# Nanobody design against a winged helix-turn-helix transcriptional regulator from Candidatus Methanarcanum hacksteinii

Target sequence: MELPATRSIHEGLDFEIVNKMESNPKITRTELASDLGVAESTISNHISSLIADGYIAREGSKKTGVWVILRK

Starting nanobody, numbered sequentially along the chain: QVQLQESGGGLVQAGGSLRLSCAASAALSSLGYMGWYRQAPGKERAAAAAAIGRRGSYAADSVKGRFTISRDNAKNTVYLQMNSLKPEDTAVYYCAAVSLDDEGEIYWGQGTQVTVSS

Folding the sequences together gives this model.
């Protein structure tokens, strides 16, 4: 039995966000929102959850840093 | 700012065990995720070996069943117990932590060498 998607990122918005970050580690929240057709606040909420769950992190400053994928 | 200090590396024969420690300068409750990354000789990138967060732990397939990650909140320290070590586990092991107070900024230790002789 697999756990719900919040424990595993194999589909859905979280999956698409992580894929975009992997392909473009400098991608911004605004670009993610535009690319994925969702509100920027939705992107920010998902990013906060992904950080708290240990899937992604920020290396460097908010403006000049890059996304690091910690696990999938 | 979070400072991380690794210890416990060294030389060990194949089949042996080591325990790595990573002491953090901040309370572990303010860190969302901590883990161990390793860079093997000649590799350009470190790869995740094991990590622990609020909701559980992770271990890479190559170390599952052999490495166990744990934490001691009173000591602000995360441990990596490495058993049944193989020569391919030889690497510099870096502790990393993600700070919730710094909006997900990752911090790295200086690394500790683990060498597994055959």
């Amino acid at each position: 039995m697999e756990l719900p998607a919040t424990r595993s990122i194999h589909e859905g918005l979280d999956f698409e966000i992580v894929n975009k970050m992997e392909s473009n580690p400098k991608i911004t929240r605004t670009e993610l929102a535009s690319d994925l057709g969702v509100a920027e606040s939705t992107i920010s909420n998902h990013i906060s959850s992904l950080i708290a769950d240990g899937y992604i992190a920020r290396e460097g400053s908010k403006k000049t840093g890059v996304w690091v994928i910690l696990r999938k | 700012q979070v400072q991380l200090q690794e210890s416990g590396g060294g030389l060990v024969q194949a089949g042996g065990s080591l325990r790595l420690s990573c002491a953090a300068s901040a309370a572990l409750s303010s860190l969302g995720y901590m883990g161990w990354y390793r860079q093997a000789p000649g590799k350009e990138r470190a790869a995740a070996a094991a990590a622990i967060g609020r909701r559980g732990s992770y271990a890479a397939d190559s170390v599952k069943g052999r490495f166990t990650i744990s934490r001691d909140n009173a000591k602000n320290t995360v441990y990596l117990q490495m058993n049944s070590l193989k020569p391919e586990d030889t690497a510099v092991y870096y502790c990393a932590a993600v700070s919730l107070d710094d909006e997900g900024e990752i911090y790295w230790g200086q690394g500790t060498q683990v060498t597994v002789s055959s």

All structures are computed, and every verdict on whether a substitution helps, harms or maintains binding is a prediction, not a measurement.

## 1. Tyr33Gly

In the starting nanobody, which serves as the reference until a mutant improves on it, CDR1 residue Tyr33 rests against the target's Gly54. Replacing it with glycine is predicted to weaken binding. The model finds no reliable placement for the mutant. The target's glycine has no side chain to offer, so contact here probably depends on the binder supplying one.

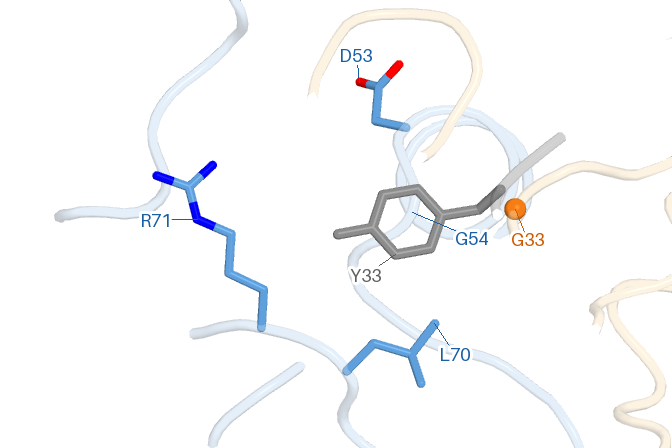
Tyr33Gly near target Asp53, Gly54, Leu70 and Arg71, with the old side chain in gray, the new in orange and target residues in blue. Throughout, dashed lines are the polar contacts of just the one model drawn; the text goes by what most predictions agree on, which may be fewer bonds.

## 2. Arg55Ser + Gly104Pro

Arg55 in CDR2 forms a salt bridge with target Asp53 but also sits near the positively charged target Arg7. Gly104 in CDR3 hydrogen-bonds, backbone to backbone, with target Arg58. Together the substitutions are predicted to weaken binding, and the binding mode becomes uncertain. Serine cannot form the salt bridge and proline constrains the backbone, but this mutant cannot separate those effects.

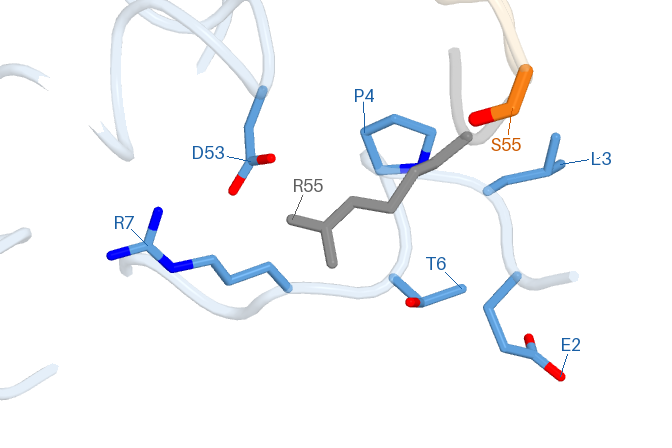
Arg55Ser with target Leu3, Pro4, Arg7 and Asp53.

## 3. Gly104Pro

Here proline alone replaces the glycine that pairs with the backbone of target Arg58. Predicted binding weakens, again without a dependable pose. Proline lacks an amide hydrogen and cannot adopt many conformations open to glycine, so it likely disrupts the pairing with the target's strand. This substitution could account for the previous result by itself.

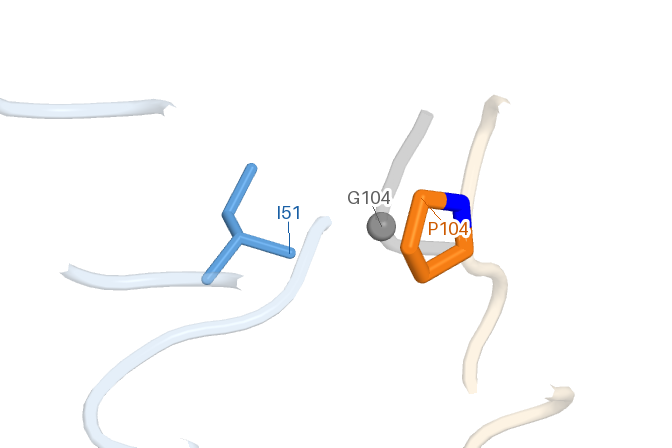
Gly104Pro with target Ile51.

## 4. Gly104Asp + Ile106Trp

Both original CDR3 residues make backbone hydrogen bonds with target Arg58, and Ile106 also lies against target Ala57, Arg58 and Glu59. The mutant is predicted to bind more weakly. Its position on the target is unresolved. Added bulk may crowd the closely paired backbones, though either substitution could be responsible.

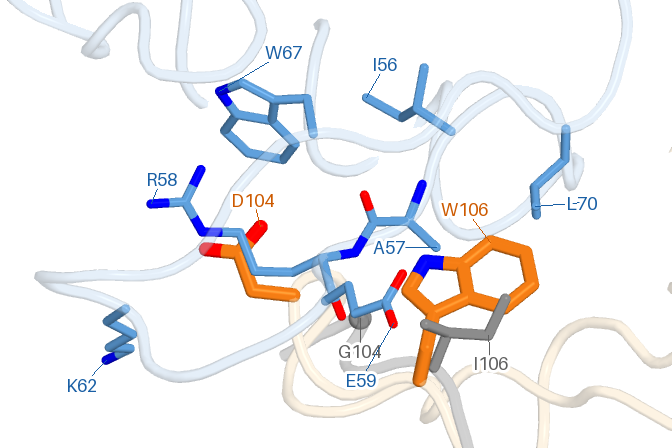
Gly104Asp + Ile106Trp, overlaid on the reference pose, with target Ala57, Arg58, Glu59 and Lys62.

## 5. Val98Met

Val98 in CDR3 contacts Ala57 on the target's strand. Methionine here is predicted to weaken binding, and no convincing complex emerges. Both side chains are hydrophobic, so shape is the likelier cause: the site seems to suit a short, branched residue better than a long, flexible one.

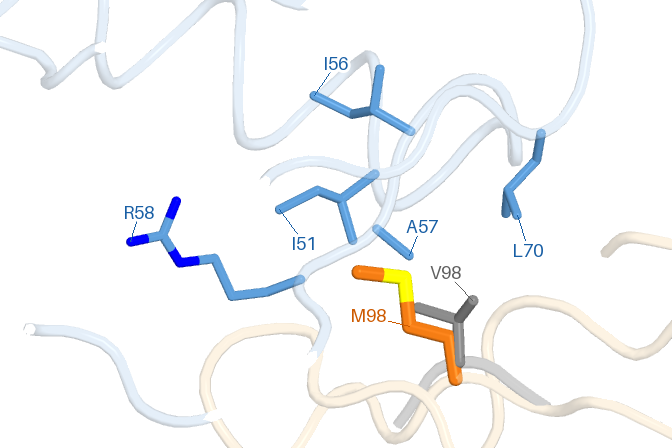
Val98Met, overlaid on the reference pose, with target Ile51, Ala57 and Leu70.

## 6. Tyr58Asp

The binder's Tyr58, in CDR2, leans on target Arg71. With aspartate in its place, predicted binding is about the same. The pose shifts, and Asp58 meets target Pro4 and hydrogen-bonds to the backbone of target Ala5. Binder Ala48 and Arg55 gain packing against target Leu3 and Asp53, respectively, while framework Tyr37 leaves target Leu70. The gains and losses appear to cancel.

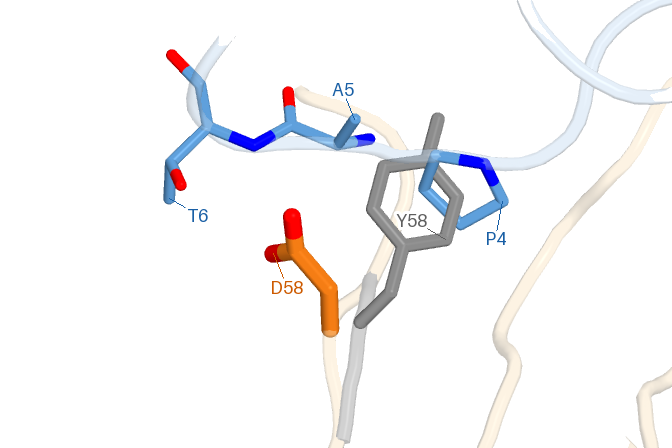
Tyr58Asp, with the reference binder overlaid on the new pose, beside target Pro4, Ala5 and Thr6.

## 7. Tyr33Leu + Val98Thr

These substitutions replace the binder residues that touch target Gly54 and Ala57, respectively. The pair is predicted to leave binding essentially unchanged.

Leu33 reaches both Gly54 and Leu70 of the target, while Thr98, valine-shaped but more polar, only grazes Ile51, Ala57 and Leu70. In a shifted pose, binder Arg54 gains a salt bridge with target Asp53, but binder Tyr37 and Ile106 lose their packing on target Leu70 and Glu59. New contacts plausibly offset the loosened ones.

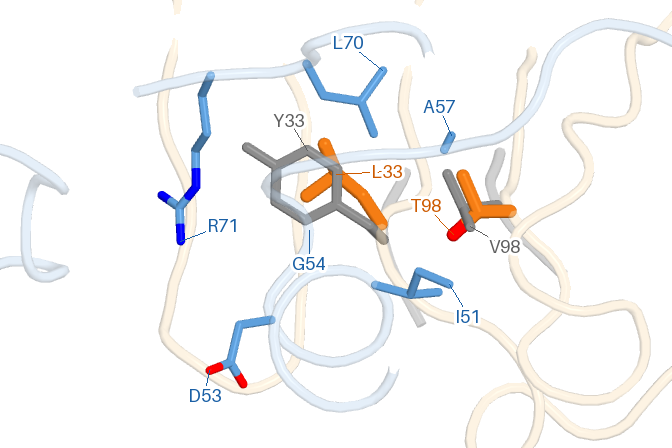
Tyr33Leu + Val98Thr with target Ile51, Gly54, Ala57 and Leu70.

## 8. Tyr33Phe + Glu105Tyr

Tyr33 covers target Gly54, whereas Glu105 in CDR3 only brushes target Arg58 and Gly60. Changing both makes little difference to predicted binding.

Phe33 contacts target Gly54 and Leu70. Tyr105 stretches along the target from Arg58 to Lys62 and hydrogen-bonds to the Ser61 backbone, and binder Asp102 gains a salt bridge with Lys62. The contacts do not explain why this broader interface brings no advantage.

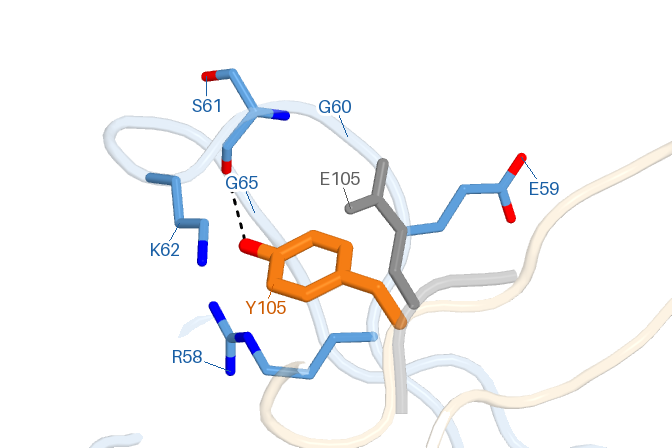
Glu105Tyr with target Arg58, Glu59, Gly60, Ser61 and Lys62.

## 9. Tyr33Trp + Ile106Asp

Tyr33 sits on target Gly54, and Ile106 lies along target Ala57 to Glu59 while pairing with the Arg58 backbone. Weaker binding is predicted for this mutant, which cannot be placed with confidence. Tryptophan may be too large, or aspartate may suffer from trading hydrophobic contact for a negative charge near target Glu59.

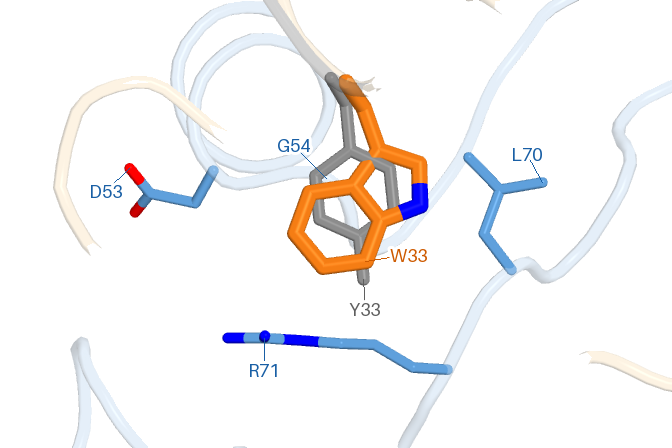
Tyr33Trp, overlaid on the reference pose, with target Asp53, Gly54, Leu70 and Arg71.

## 10. Arg55Asn

The binder's Arg55 lies between an attractive target charge, Asp53, and a repulsive one, Arg7. Asparagine is predicted to preserve binding. It hydrogen-bonds to Asp53, and relief from the repulsion may compensate for the missing salt bridge.

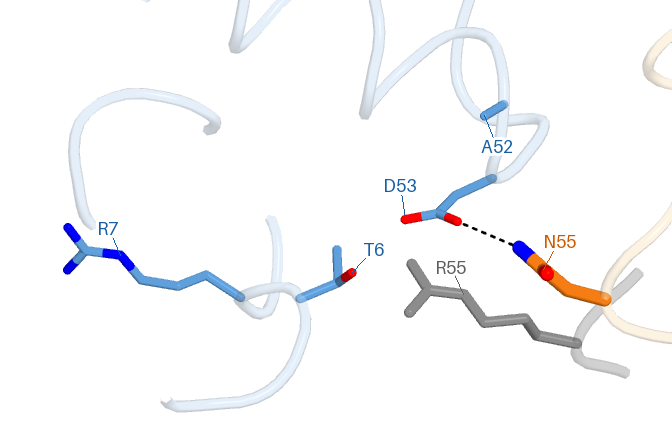
Arg55Asn with target Thr6, Arg7, Ala52 and Asp53.

## 11. Arg55His

Histidine now replaces the same arginine, which bridges to target Asp53 close to target Arg7. Predicted binding stays about level with the reference. His55 makes only glancing contact with Asp53, suggesting that the original salt bridge contributes little overall.

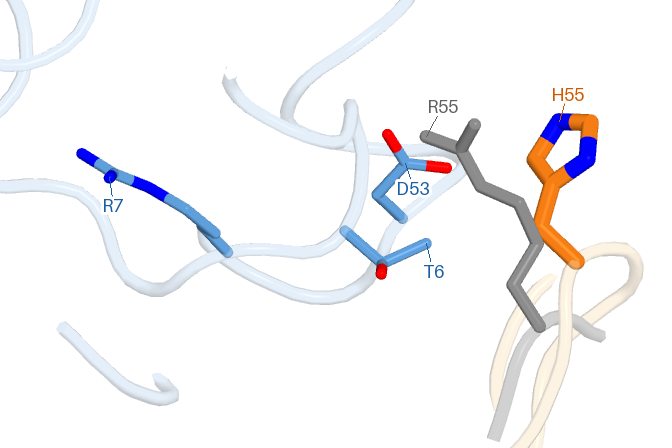
Arg55His with target Thr6, Arg7 and Asp53.

## 12. Gly32Ser + Tyr33Val

In CDR1, Gly32 has no consistent target contact, and its neighbor Tyr33 rests on target Gly54. The combination is predicted to strengthen binding and becomes the reference.

Ser32 hydrogen-bonds to the backbone of target Ile51 and sits against Ala52, while Val33 keeps the Gly54 contact. A small hydroxyl-bearing side chain suits the end of a helix, where backbone carbonyls are often exposed. That is a plausible source of the gain, but neither substitution is tested alone.

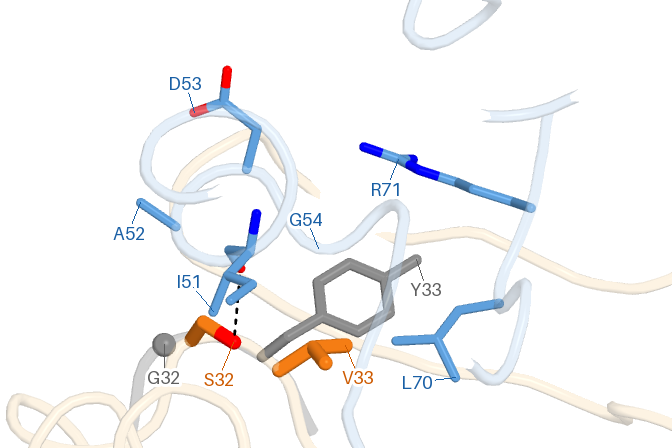
Gly32Ser + Tyr33Val with target Ile51, Ala52, Asp53 and Gly54.

## 13. Tyr58Phe + Gly104Lys

In the new reference, binder Tyr58 just skims target Arg71, and Gly104 still pairs with the backbone of target Arg58. This mutant is predicted to weaken binding greatly, and no trustworthy pose is found. Lysine is the likelier cause, since position 58 accepted a more drastic change earlier and every mutant lacking Gly104 has lost ground.

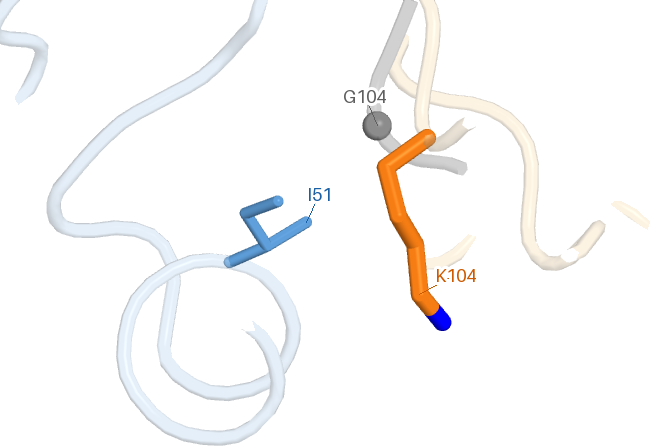
Gly104Lys with target Ile51.

## 14. Gly56Arg + Glu105Gln

Gly56 in CDR2 makes no lasting contact, and Glu105 lightly touches target Arg58 and Gly60. Predicted binding strengthens, so both substitutions pass into the reference.

Arg56 forms a salt bridge with target Asp53, which binder Ile52 now also contacts. Gln105 hydrogen-bonds to the backbone of target Arg58 and Gly60. Unlike glutamate, glutamine can donate hydrogen bonds from its side chain, and it puts no negative charge near target Glu59. Either substitution, or both, may be helping.

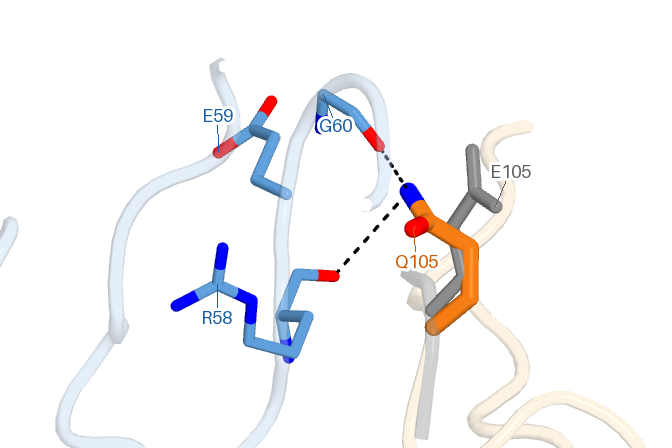
Glu105Gln with target Arg58, Glu59 and Gly60.

## 15. Leu100Tyr + Ile106Trp

Leu100 in CDR3 contacts Ala52 on the target's helix, while Ile106 pairs with the target's Arg58 backbone and touches Glu59. The two aromatic replacements are predicted to weaken binding sharply, leaving no credible pose. Crowding is a reasonable inference. Trp106 appeared in an earlier weakened mutant too, but it is never tested by itself.

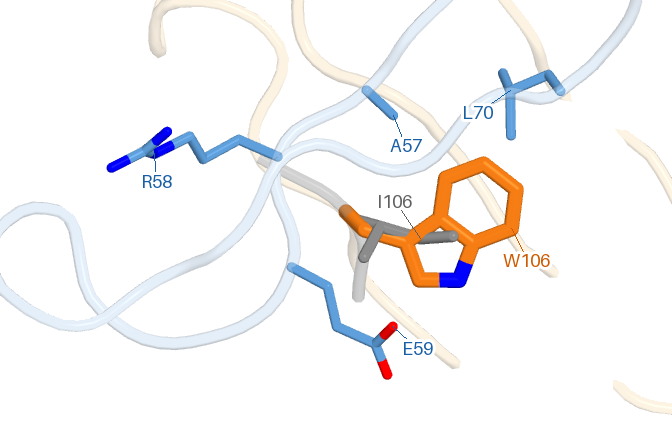
Ile106Trp with target Ala57, Arg58, Glu59 and Leu70.

## 16. Leu100Ile

Isoleucine replaces the leucine lying against target Ala52, keeping the size but moving the branch toward the backbone. The substitution is predicted to strengthen binding and is carried forward.

Ile100 still contacts Ala52, but the pose shifts. Framework Tyr37 now rests on target Met1 and hydrogen-bonds to its backbone, and binder Ile52 moves from target Asp53 to Leu3. The binder loses the Arg56 salt bridge to Asp53 and a Trp108 hydrogen bond to Glu59. The benefit may therefore come from reseating the nanobody against the target's N-terminus.

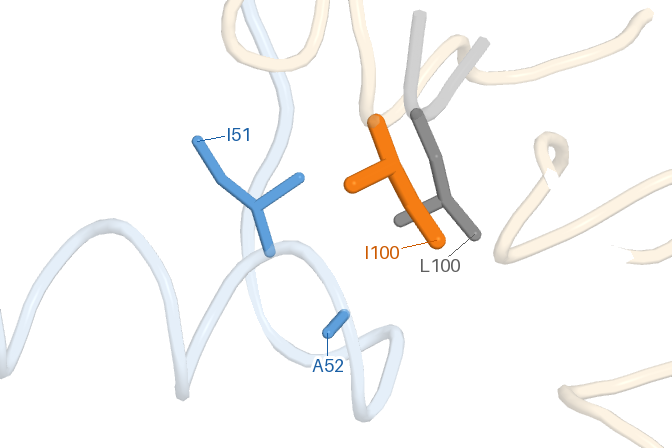
Leu100Ile with target Ile51 and Ala52.

## The resulting design and what the target favors

The best design carries Gly32Ser + Tyr33Val + Gly56Arg + Leu100Ile + Glu105Gln. It has a confidently modelled interface and is predicted to bind far more strongly than the starting nanobody.

Final sequence: QVQLQESGGGLVQAGGSLRLSCAASAALSSLSVMGWYRQAPGKERAAAAAAIGRRRSYAADSVKGRFTISRDNAKNTVYLQMNSLKPEDTAVYYCAAVSIDDEGQIYWGQGTQVTVSS

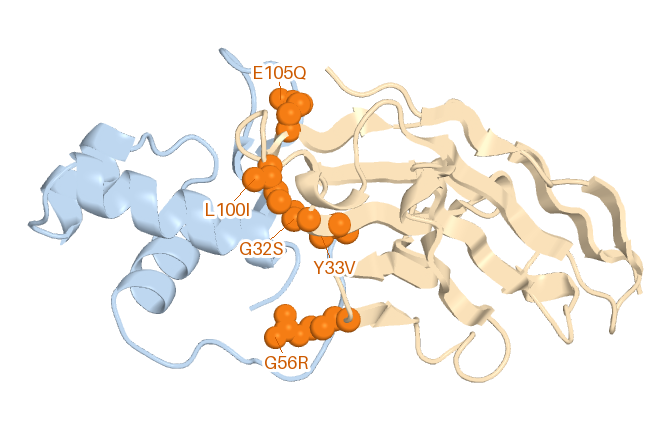
The final complex, with the target in pale blue, the binder in pale orange and side chains that differ from the start as orange spheres.

The predictions favor a CDR3 that pairs with the target's strand at Arg58, using glycine at 104 and isoleucine at 106. Between them, a neutral glutamine at 105 reaches the backbone of target Gly60. Nearby, binder Val98 covers target Ala57, and binder Glu103 forms a salt bridge with target Arg29.

Around the target's helix end, from Ile51 to Gly54, the predictions favor compact side chains: serine at 32 for a backbone hydrogen bond, valine at 33 against target Gly54 and Leu70, and isoleucine at 100 against target Ala52. The target's N-terminus adds a largely hydrophobic surface, with Met1 met by binder Tyr37, Ile106 and Trp108, and Leu3 by binder Ile52 and Tyr58.

Salt bridges to target Asp53 appear dispensable. Binder position 55 tolerates asparagine or histidine, and Arg56 ends up near the like-charged target Arg71, so its final value is uncertain.

The predictions argue against replacing Gly104, removing the side chain at 33 or putting methionine at 98. Tryptophan at 33 or 106, aspartate at 106 and tyrosine at 100 also look unfavorable, though each is seen only alongside another substitution.